Interviewer: The target is the uncharacterized protein TV0719 from Thermoplasma volcanium: MVSFSYKGNLIEIIEGDITDVNCEAIVNAANPSLMGGGGVDGAIHLKGGKTIDLECAELRRTKWPKGLPPGEADITSGGKLKAKYVIHTVGPIYRGQEEDAETLYSSYYRSLEIAKIHGIKCIAFPAISTGIYGYPFEEASVIALKAVTDFLSNKEGYIIKFVLYGQARYQTFVSLASDFLMAYNP

The starting binder is a nanobody, numbered sequentially: QVQLQESGGGLVQAGGSLRLSCTTSGFTFYEGLLSWFRQAPGEEREFVGAIELYTPFADYADSVKGRFTISRDNAKNTFYLQMNSLKTEDTAVYYCAAIVDEDEGYDYGTRYWGQGTQVTVSS

The predicted pose of the binder on its target:
């Protein structure tokens, strides 16, 4: 684990499984249906159990009848998960277009806005869109860091965790975060 | 071993239609993203469209929206690109691709490519 201080906030980088992380909220890399899939999404629905499934179905019935759009976020309880809440967000399928970066940024930023509205101060993120959605990992990581630091720029008391699966991604993210955050603390 | 093979390319007049096929082998269609790309001479490979395997999520490049549709037949381990209202600027080598998750749900997937099939749209 590596930690960075940023304007009275803590940014932690962890190698591991997001479903085991100790935080008030974990972020799910969801698809627009909200009804589960593979990867992080599958694990969250499986381990969180029926409560998450029912709450996602309620969001689909009421707020998001056409699905949760890419770049948007919404919240459920954590069900049987260690986390109290799950924030579901849809990242972009990588197309190689400028709009991909804006959509991915929005996924992180909107998730943080949802957390703020609910008084949540500890939020853990997976590497959104870098699995089957194909976003190049280093580009996605820089966007994640920018969205998080933009959000934190006038706030304090937050703990933001980046949870990376596997040592290679973990080490790459630590290096990128070091470079990115050194620009703020010369 | 994951393998992808395109077929169905050829010469077609502008305004016409063509259906490309991509046959996959070396794994089942369990989890993934199925996509098509194309490359015109002297240009970079560009995204055409993608569908997620077990959700209704799909996305298409603006230049092909409303004209191209991706579909799949899991029983045949095959997915398709239906191309309608073809234009001369659709002339390219078309590649199918798939991203599959190589670990149990938390790792990035590996992208696999077919060898390409030529589509030529004449005026």

How does it sit?

Designer: Binder L33, E52, F57 and I99 gather around a hydrophobic patch of target loop residues, I93, I132 and Y133. In CDR1, E31 hydrogen-bonds to the target's G38 backbone, while CDR3 reaches target Y165 and R169. Every structure and outcome here is predicted, and none is measured.

Interviewer: The first mutant is D59S/D107F/G109Q/R111S. Binder D107 rests on target Y165; the others only graze the target.

Designer: It probably ranks lower, so the starting design stays. F107 keeps target Y165 and Q109 meets G131 and I132, but the pose shifts, obscuring the cause.

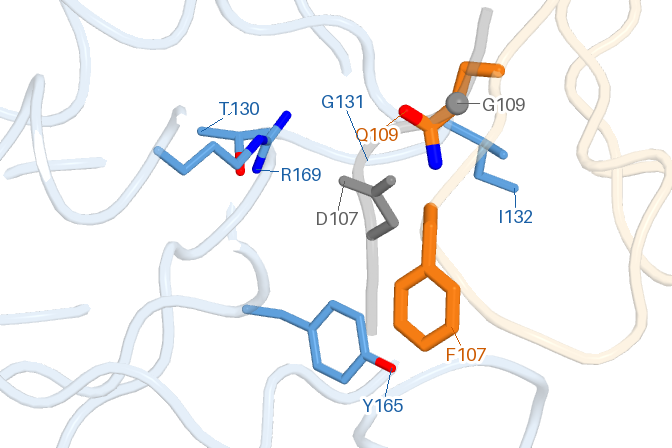
D107F/G109Q near target G131, I132 and Y165, with old side chains gray, new ones orange and target residues blue. These views use one predicted model apiece and draw its polar contacts as dashes; the discussion ignores those that don't recur across predictions.

Interviewer: And F57Y/Y106S/Y108E? F57 touches target P32, P70, I93 and Y133; Y106 touches D17, V40, A43 and Y165; Y108 touches R169.

Designer: A slight predicted gain makes this the working design. Y57 and S106 touch less, but E108 forms a salt bridge with target R169, which may compensate.

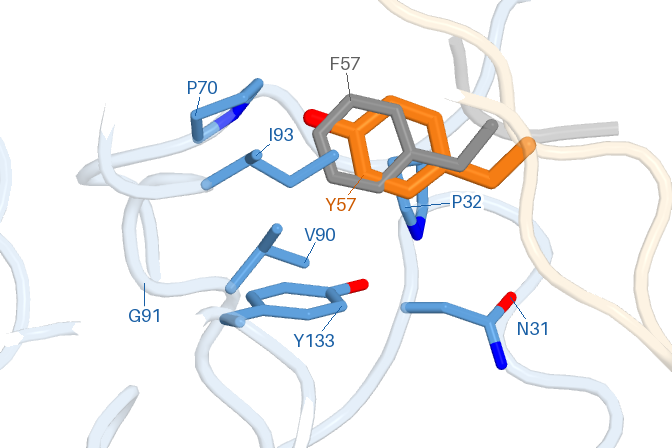
F57Y among target P32, P70, I93 and Y133.

Interviewer: What about L33V/E52S/E108H/R111Y? L33 lies against target I93 and I132, E52 hydrogen-bonds to Y133, E108 pairs with R169, and R111 grazes G134.

Designer: It ranks far lower. No reliable pose emerges, so contacts cannot explain why.

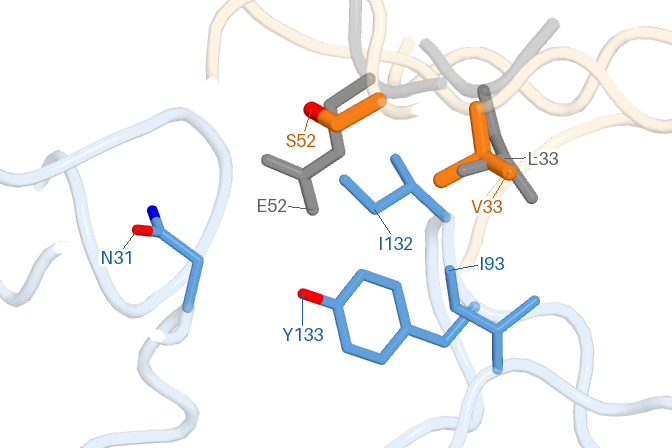
L33V/E52S near target I93, I132 and Y133.

Interviewer: Take E31N/Y57F/G109A. E31 now bonds to the target's G39 backbone, Y57 covers the hydrophobic patch, and G109 skims G131.

Designer: Predicted affinity hardly moves, and the working design stays. Binder N31 lacks that bond, while F57 adds target P70 and V90 and A109 meets G131 and I132, perhaps an even trade.

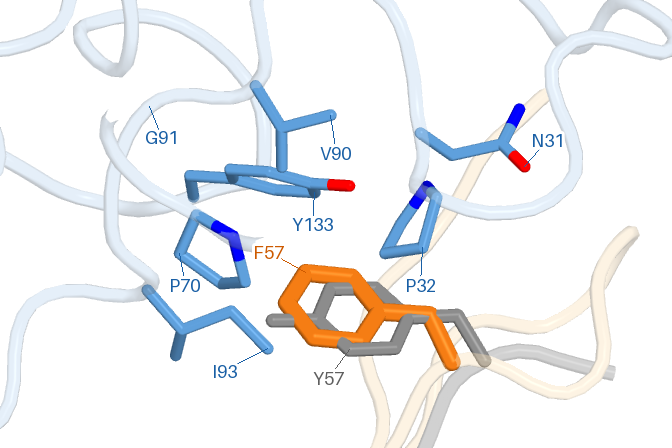
Y57F among target P70, V90 and Y133.

Interviewer: In E31W/T55H/D59V/I99F, E31 changes again. T55 touches target N31, D59 pairs with R95, and I99 touches I132.

Designer: It is level by the score and is not kept. W31 and H55 find hydrogen bonds to target G37, S33 and G36. Binder D62 takes over the R95 salt bridge, possibly covering for D59.

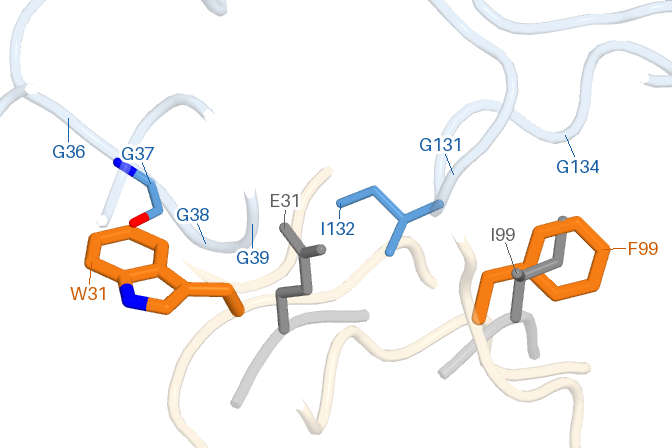
E31W/I99F near target G37, G38 and I132.

Interviewer: How about E31L/D59E/G105Y/E108S? The three acids engage target G39, R95 and R169, while G105 skims G39, V40 and Y165.

Designer: Predicted affinity decreases. Y105 reaches target D17, A43 and K47, but L31 loses steady contact and S108 cannot pair charges. Lost polar contacts may outweigh the added packing.

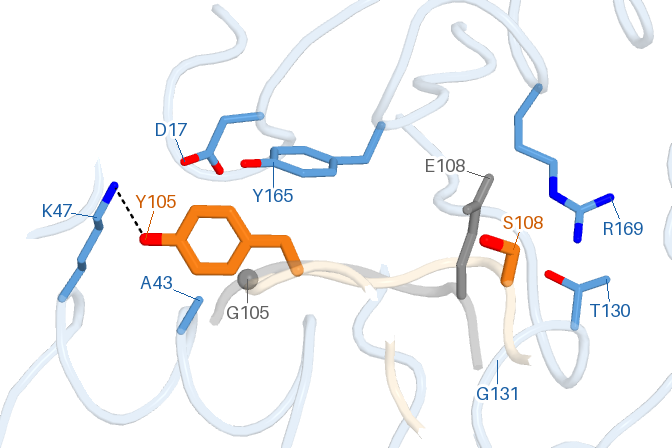
G105Y/E108S near target D17, K47 and R169.

Interviewer: Next is G32L/I99Y/E108W. G32 grazes target I132, I99 rests against it, and E108 pairs with R169.

Designer: That is a large predicted loss, although Y99 spreads over target G131 and G134 and W108 reaches F137 and E138. Three bulkier side chains together may disturb the fit.

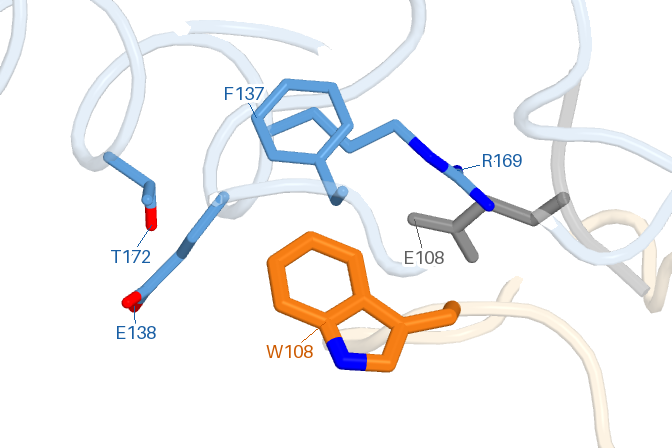
E108W near target F137, E138 and R169, with the old binder overlaid on the new pose.

Interviewer: And E31D/D101N? E31 touches target G38 and I132 and bonds to G39; D101 brushes I132.

Designer: It ranks higher and becomes the working design. D31 bonds to the target's G38 backbone instead, while N101 makes little contact. The shorter acid may suit this glycine-rich loop, or removing a nearby negative charge may help.

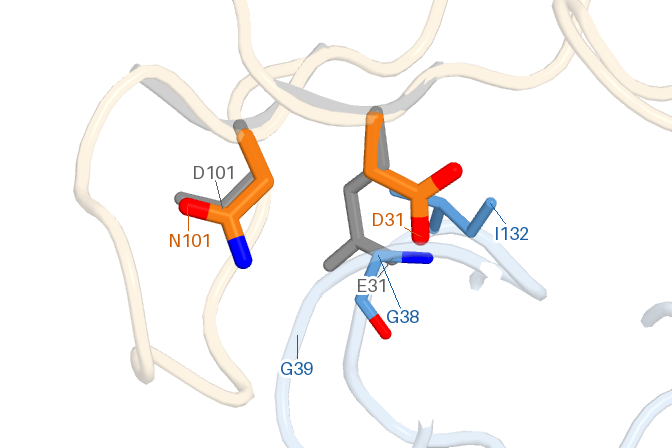
E31D/D101N beside target G38, G39 and I132.

Interviewer: Consider G32A/I99R/E104L/G109A. I99 contacts target I132; the others, in order, only brush I132, L46 and G131.

Designer: Predicted affinity increases, and all four carry forward. R99 adds target G134, L104 settles on helix residues G42 and A43, and A109 meets G131 and I132. Filling loose spots with nonpolar groups plausibly helps, though no change is isolated.

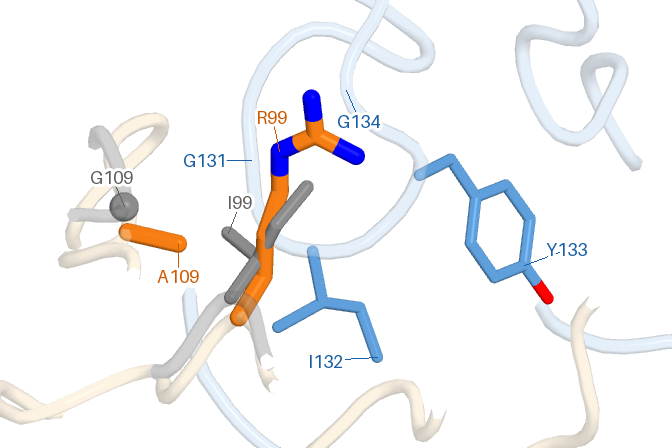
I99R/G109A beside target G131, I132 and G134.

Interviewer: What of S106V/D107Y? S106 shares a backbone hydrogen bond with target V40. D107 bonds to T130, G131 and Y165 and pairs with R169.

Designer: It is slightly inferior by the score. The V40 bond and that salt bridge go, but Y107 bonds to the target backbone at A127, S129 and T130, perhaps limiting the cost.

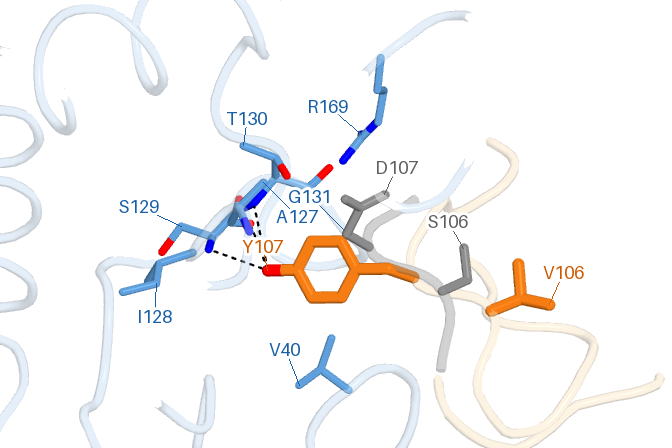
S106V/D107Y near target V40, A127, T130 and R169.

Interviewer: Then L33A/E52D? L33 touches target I93, I132 and Y133, and E52 bonds to Y133.

Designer: The pair is expected to hurt. D52 keeps the bond, while A33 retains only target I132. Shortening both neighbors at once may loosen the fit around the patch.

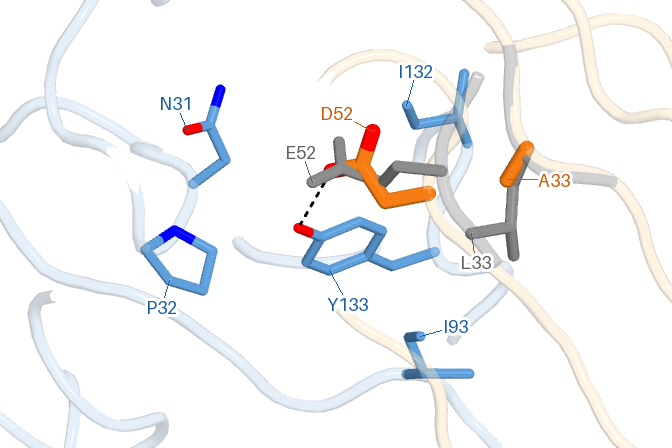
L33A/E52D near target I93, I132 and Y133.

Interviewer: And L33W/R99L/V100I/N101T? L33 sits on that patch, R99 touches target I132 and G134, V100 grazes I132, and N101 now bonds to G39.

Designer: Predicted affinity decreases sharply. W33 touches target I93 and I132, but T101 lacks the bond and binder E52 stops packing against Y133. Tryptophan may crowd its neighbors.

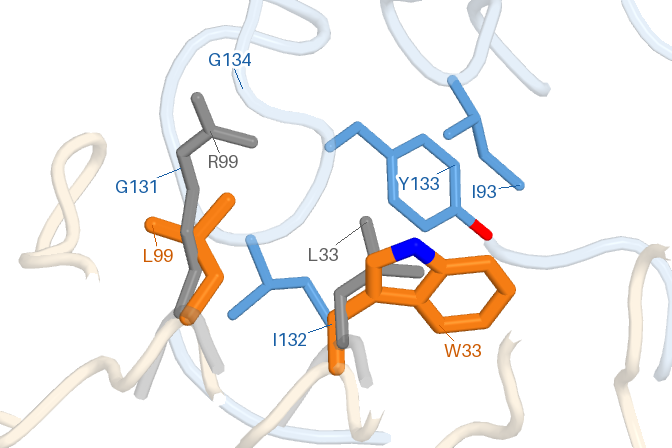
L33W/R99L near target I93, I132 and Y133.

Interviewer: How does A50Y/G105M fare? A50 brushes target I93, and G105 bonds to G39, backbone to backbone.

Designer: It is far inferior by the score. Y50 meets target I93 and M105 reaches D17, A43 and Y165, but the backbone bond disappears. That close approach may require glycine.

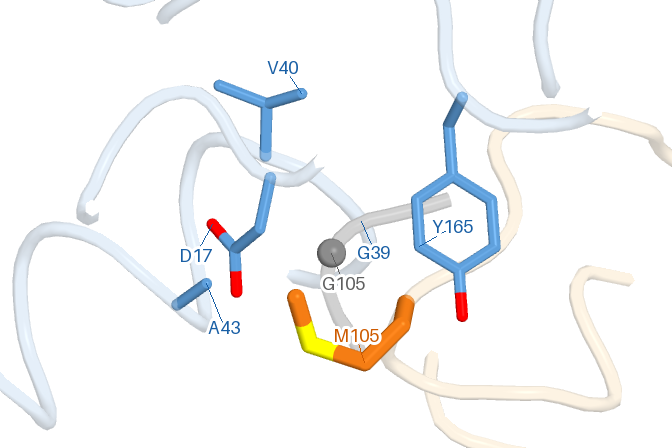
G105M near target D17, G39, A43 and Y165.

Interviewer: Take Y30H/A50V/E52M/A109F. Y30 and A50 skim target G38 and I93, E52 bonds to Y133, and A109 touches G131 and I132.

Designer: The predicted loss is large, with no dependable pose to inspect. Methionine cannot replace glutamate's hydrogen bonding, but that explanation is a guess.

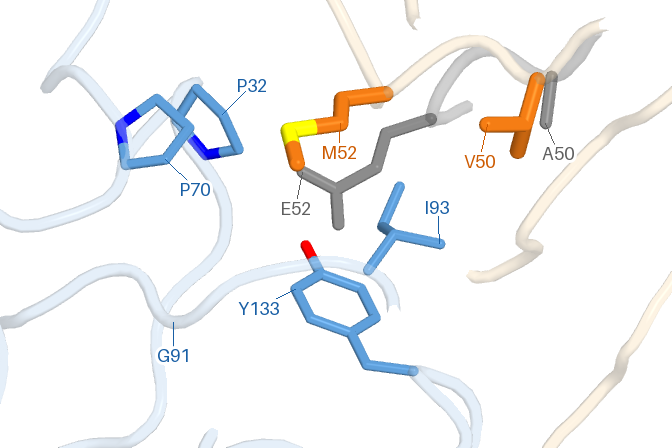
E52M/A50V near target I93 and Y133, with the old binder overlaid on the new pose.

Interviewer: What about Y57Q/G105S? Y57 nestles among target P32, P70, V90, I93 and Y133; G105 has its G39 bond.

Designer: This ranks far lower. Q57 has no lasting contact and S105 loses the bond, so two likely anchors go together.

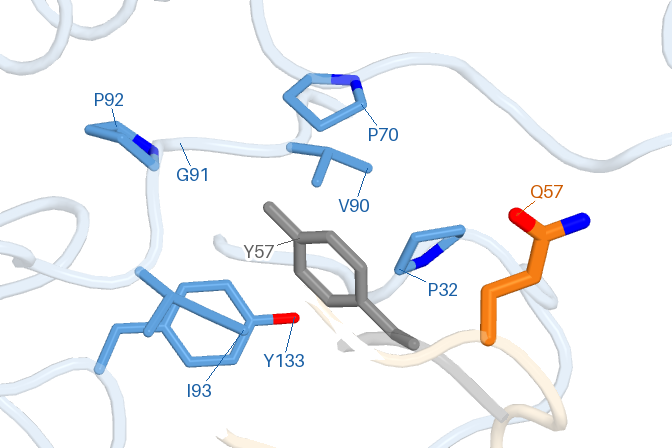
Y57Q among target P32, V90, I93 and Y133.

Interviewer: And D31M/A109Y? Both old residues touch target I132, and A109 also touches G131.

Designer: It is expected to hurt badly. M31 makes only glancing contact. Y109 keeps alanine's partners, but binder Y57 leaves target I93 and Y133, suggesting that added bulk displaces the binder.

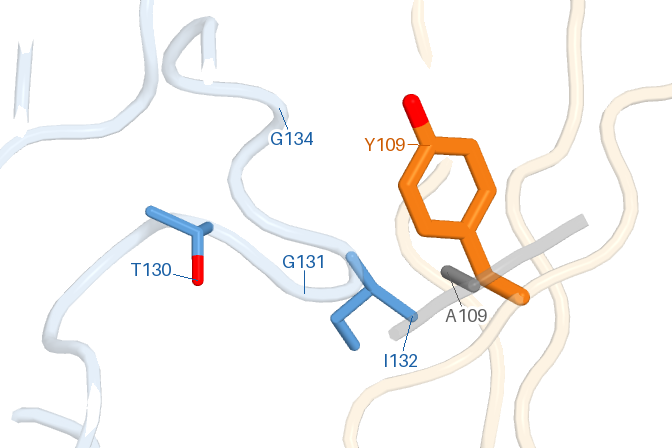
A109Y beside target G131 and I132.

Interviewer: Consider Y57V/D59E. Y57 fills its hydrophobic site, and D59 touches target I93 and pairs with R95.

Designer: Predicted affinity decreases. E59 preserves those contacts, whereas V57 reaches only target P32, making the missing ring the likelier cause.

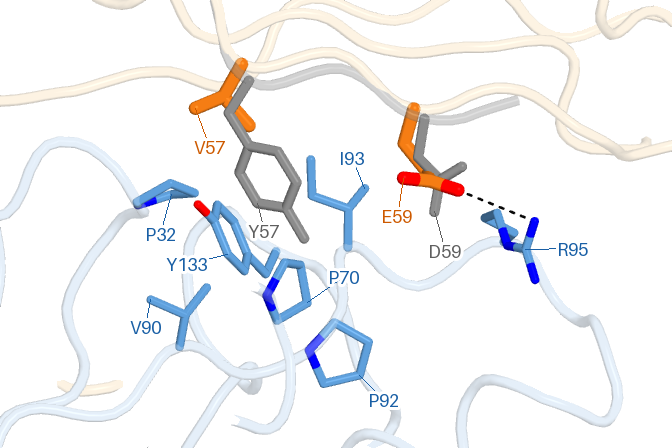
Y57V/D59E near target P32, I93 and R95.

Interviewer: How about L33A/R99L? L33 touches target I93, I132 and Y133; R99 touches I132 and G134.

Designer: It is slightly superior by the score and becomes the working design. A33, L99 and binder E52 all meet target I132, although E108 loses its salt bridge. Both changes appeared in lower-ranking mutants, so their value may depend on their neighbors.

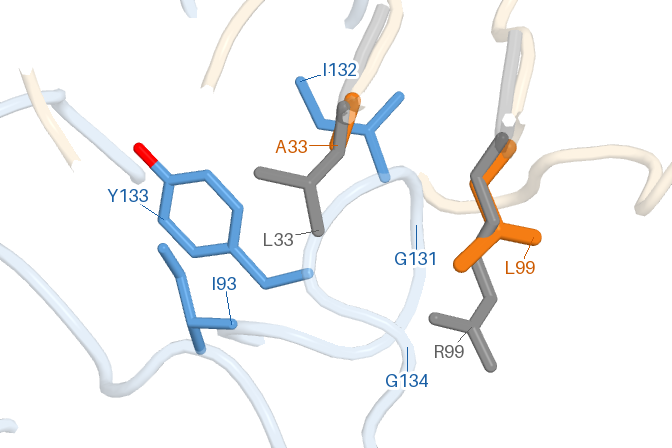
L33A/R99L around target I132 and Y133.

Interviewer: And L34I/E52D/P56D/D103E? L34 and P56 have no stable contact, E52 touches target I132 and bonds to Y133, and D103 touches Y165.

Designer: The ranking is essentially unchanged, and the mutant is not kept. D52 still touches target Y133 without the hydrogen bond, suggesting that bond is dispensable here. Binder Y54 gains target G36 and G37, which may compensate.

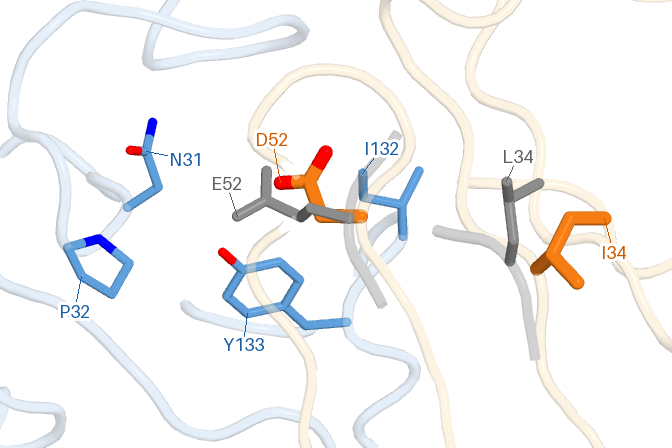
E52D/L34I with target I132 and Y133.

Interviewer: Which design is best overall?

Designer: The one carrying E31D/G32A/L33A/F57Y/I99L/D101N/E104L/Y106S/Y108E/G109A, which ranks far higher than the start and has a confidently predicted interface: QVQLQESGGGLVQAGGSLRLSCTTSGFTFYDAALSWFRQAPGEEREFVGAIELYTPYADYADSVKGRFTISRDNAKNTFYLQMNSLKTEDTAVYYCAALVNEDLGSDEATRYWGQGTQVTVSS

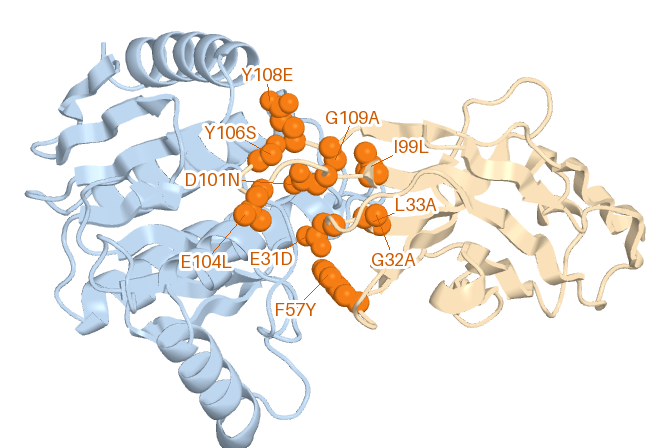
The final complex, with the target pale blue, the binder pale orange and changed side chains as orange spheres.

Interviewer: What does this target want from a binder?

Designer: The predictions favor an aromatic ring at binder position 57, set among target P32, P70, V90, I93 and Y133, with an acid at 52 beside Y133. Around target I132, they favor modest nonpolar side chains: binder A33, L99 and A109. Binder D59 and D62 complement target R95, D107 complements R169, and D31 bonds to the G38 backbone. In CDR3, small G105 and S106 lie backbone to backbone with target G39 and V40, while L104 covers the adjoining helix.

They disfavor losing the ring at 57, replacing G105, or putting large side chains at 32, 33, 50 or 109, though each of those warnings comes from combined changes. Extra contacts from bulky residues often accompany a predicted loss, so preserving the close fit appears to matter more than adding surface.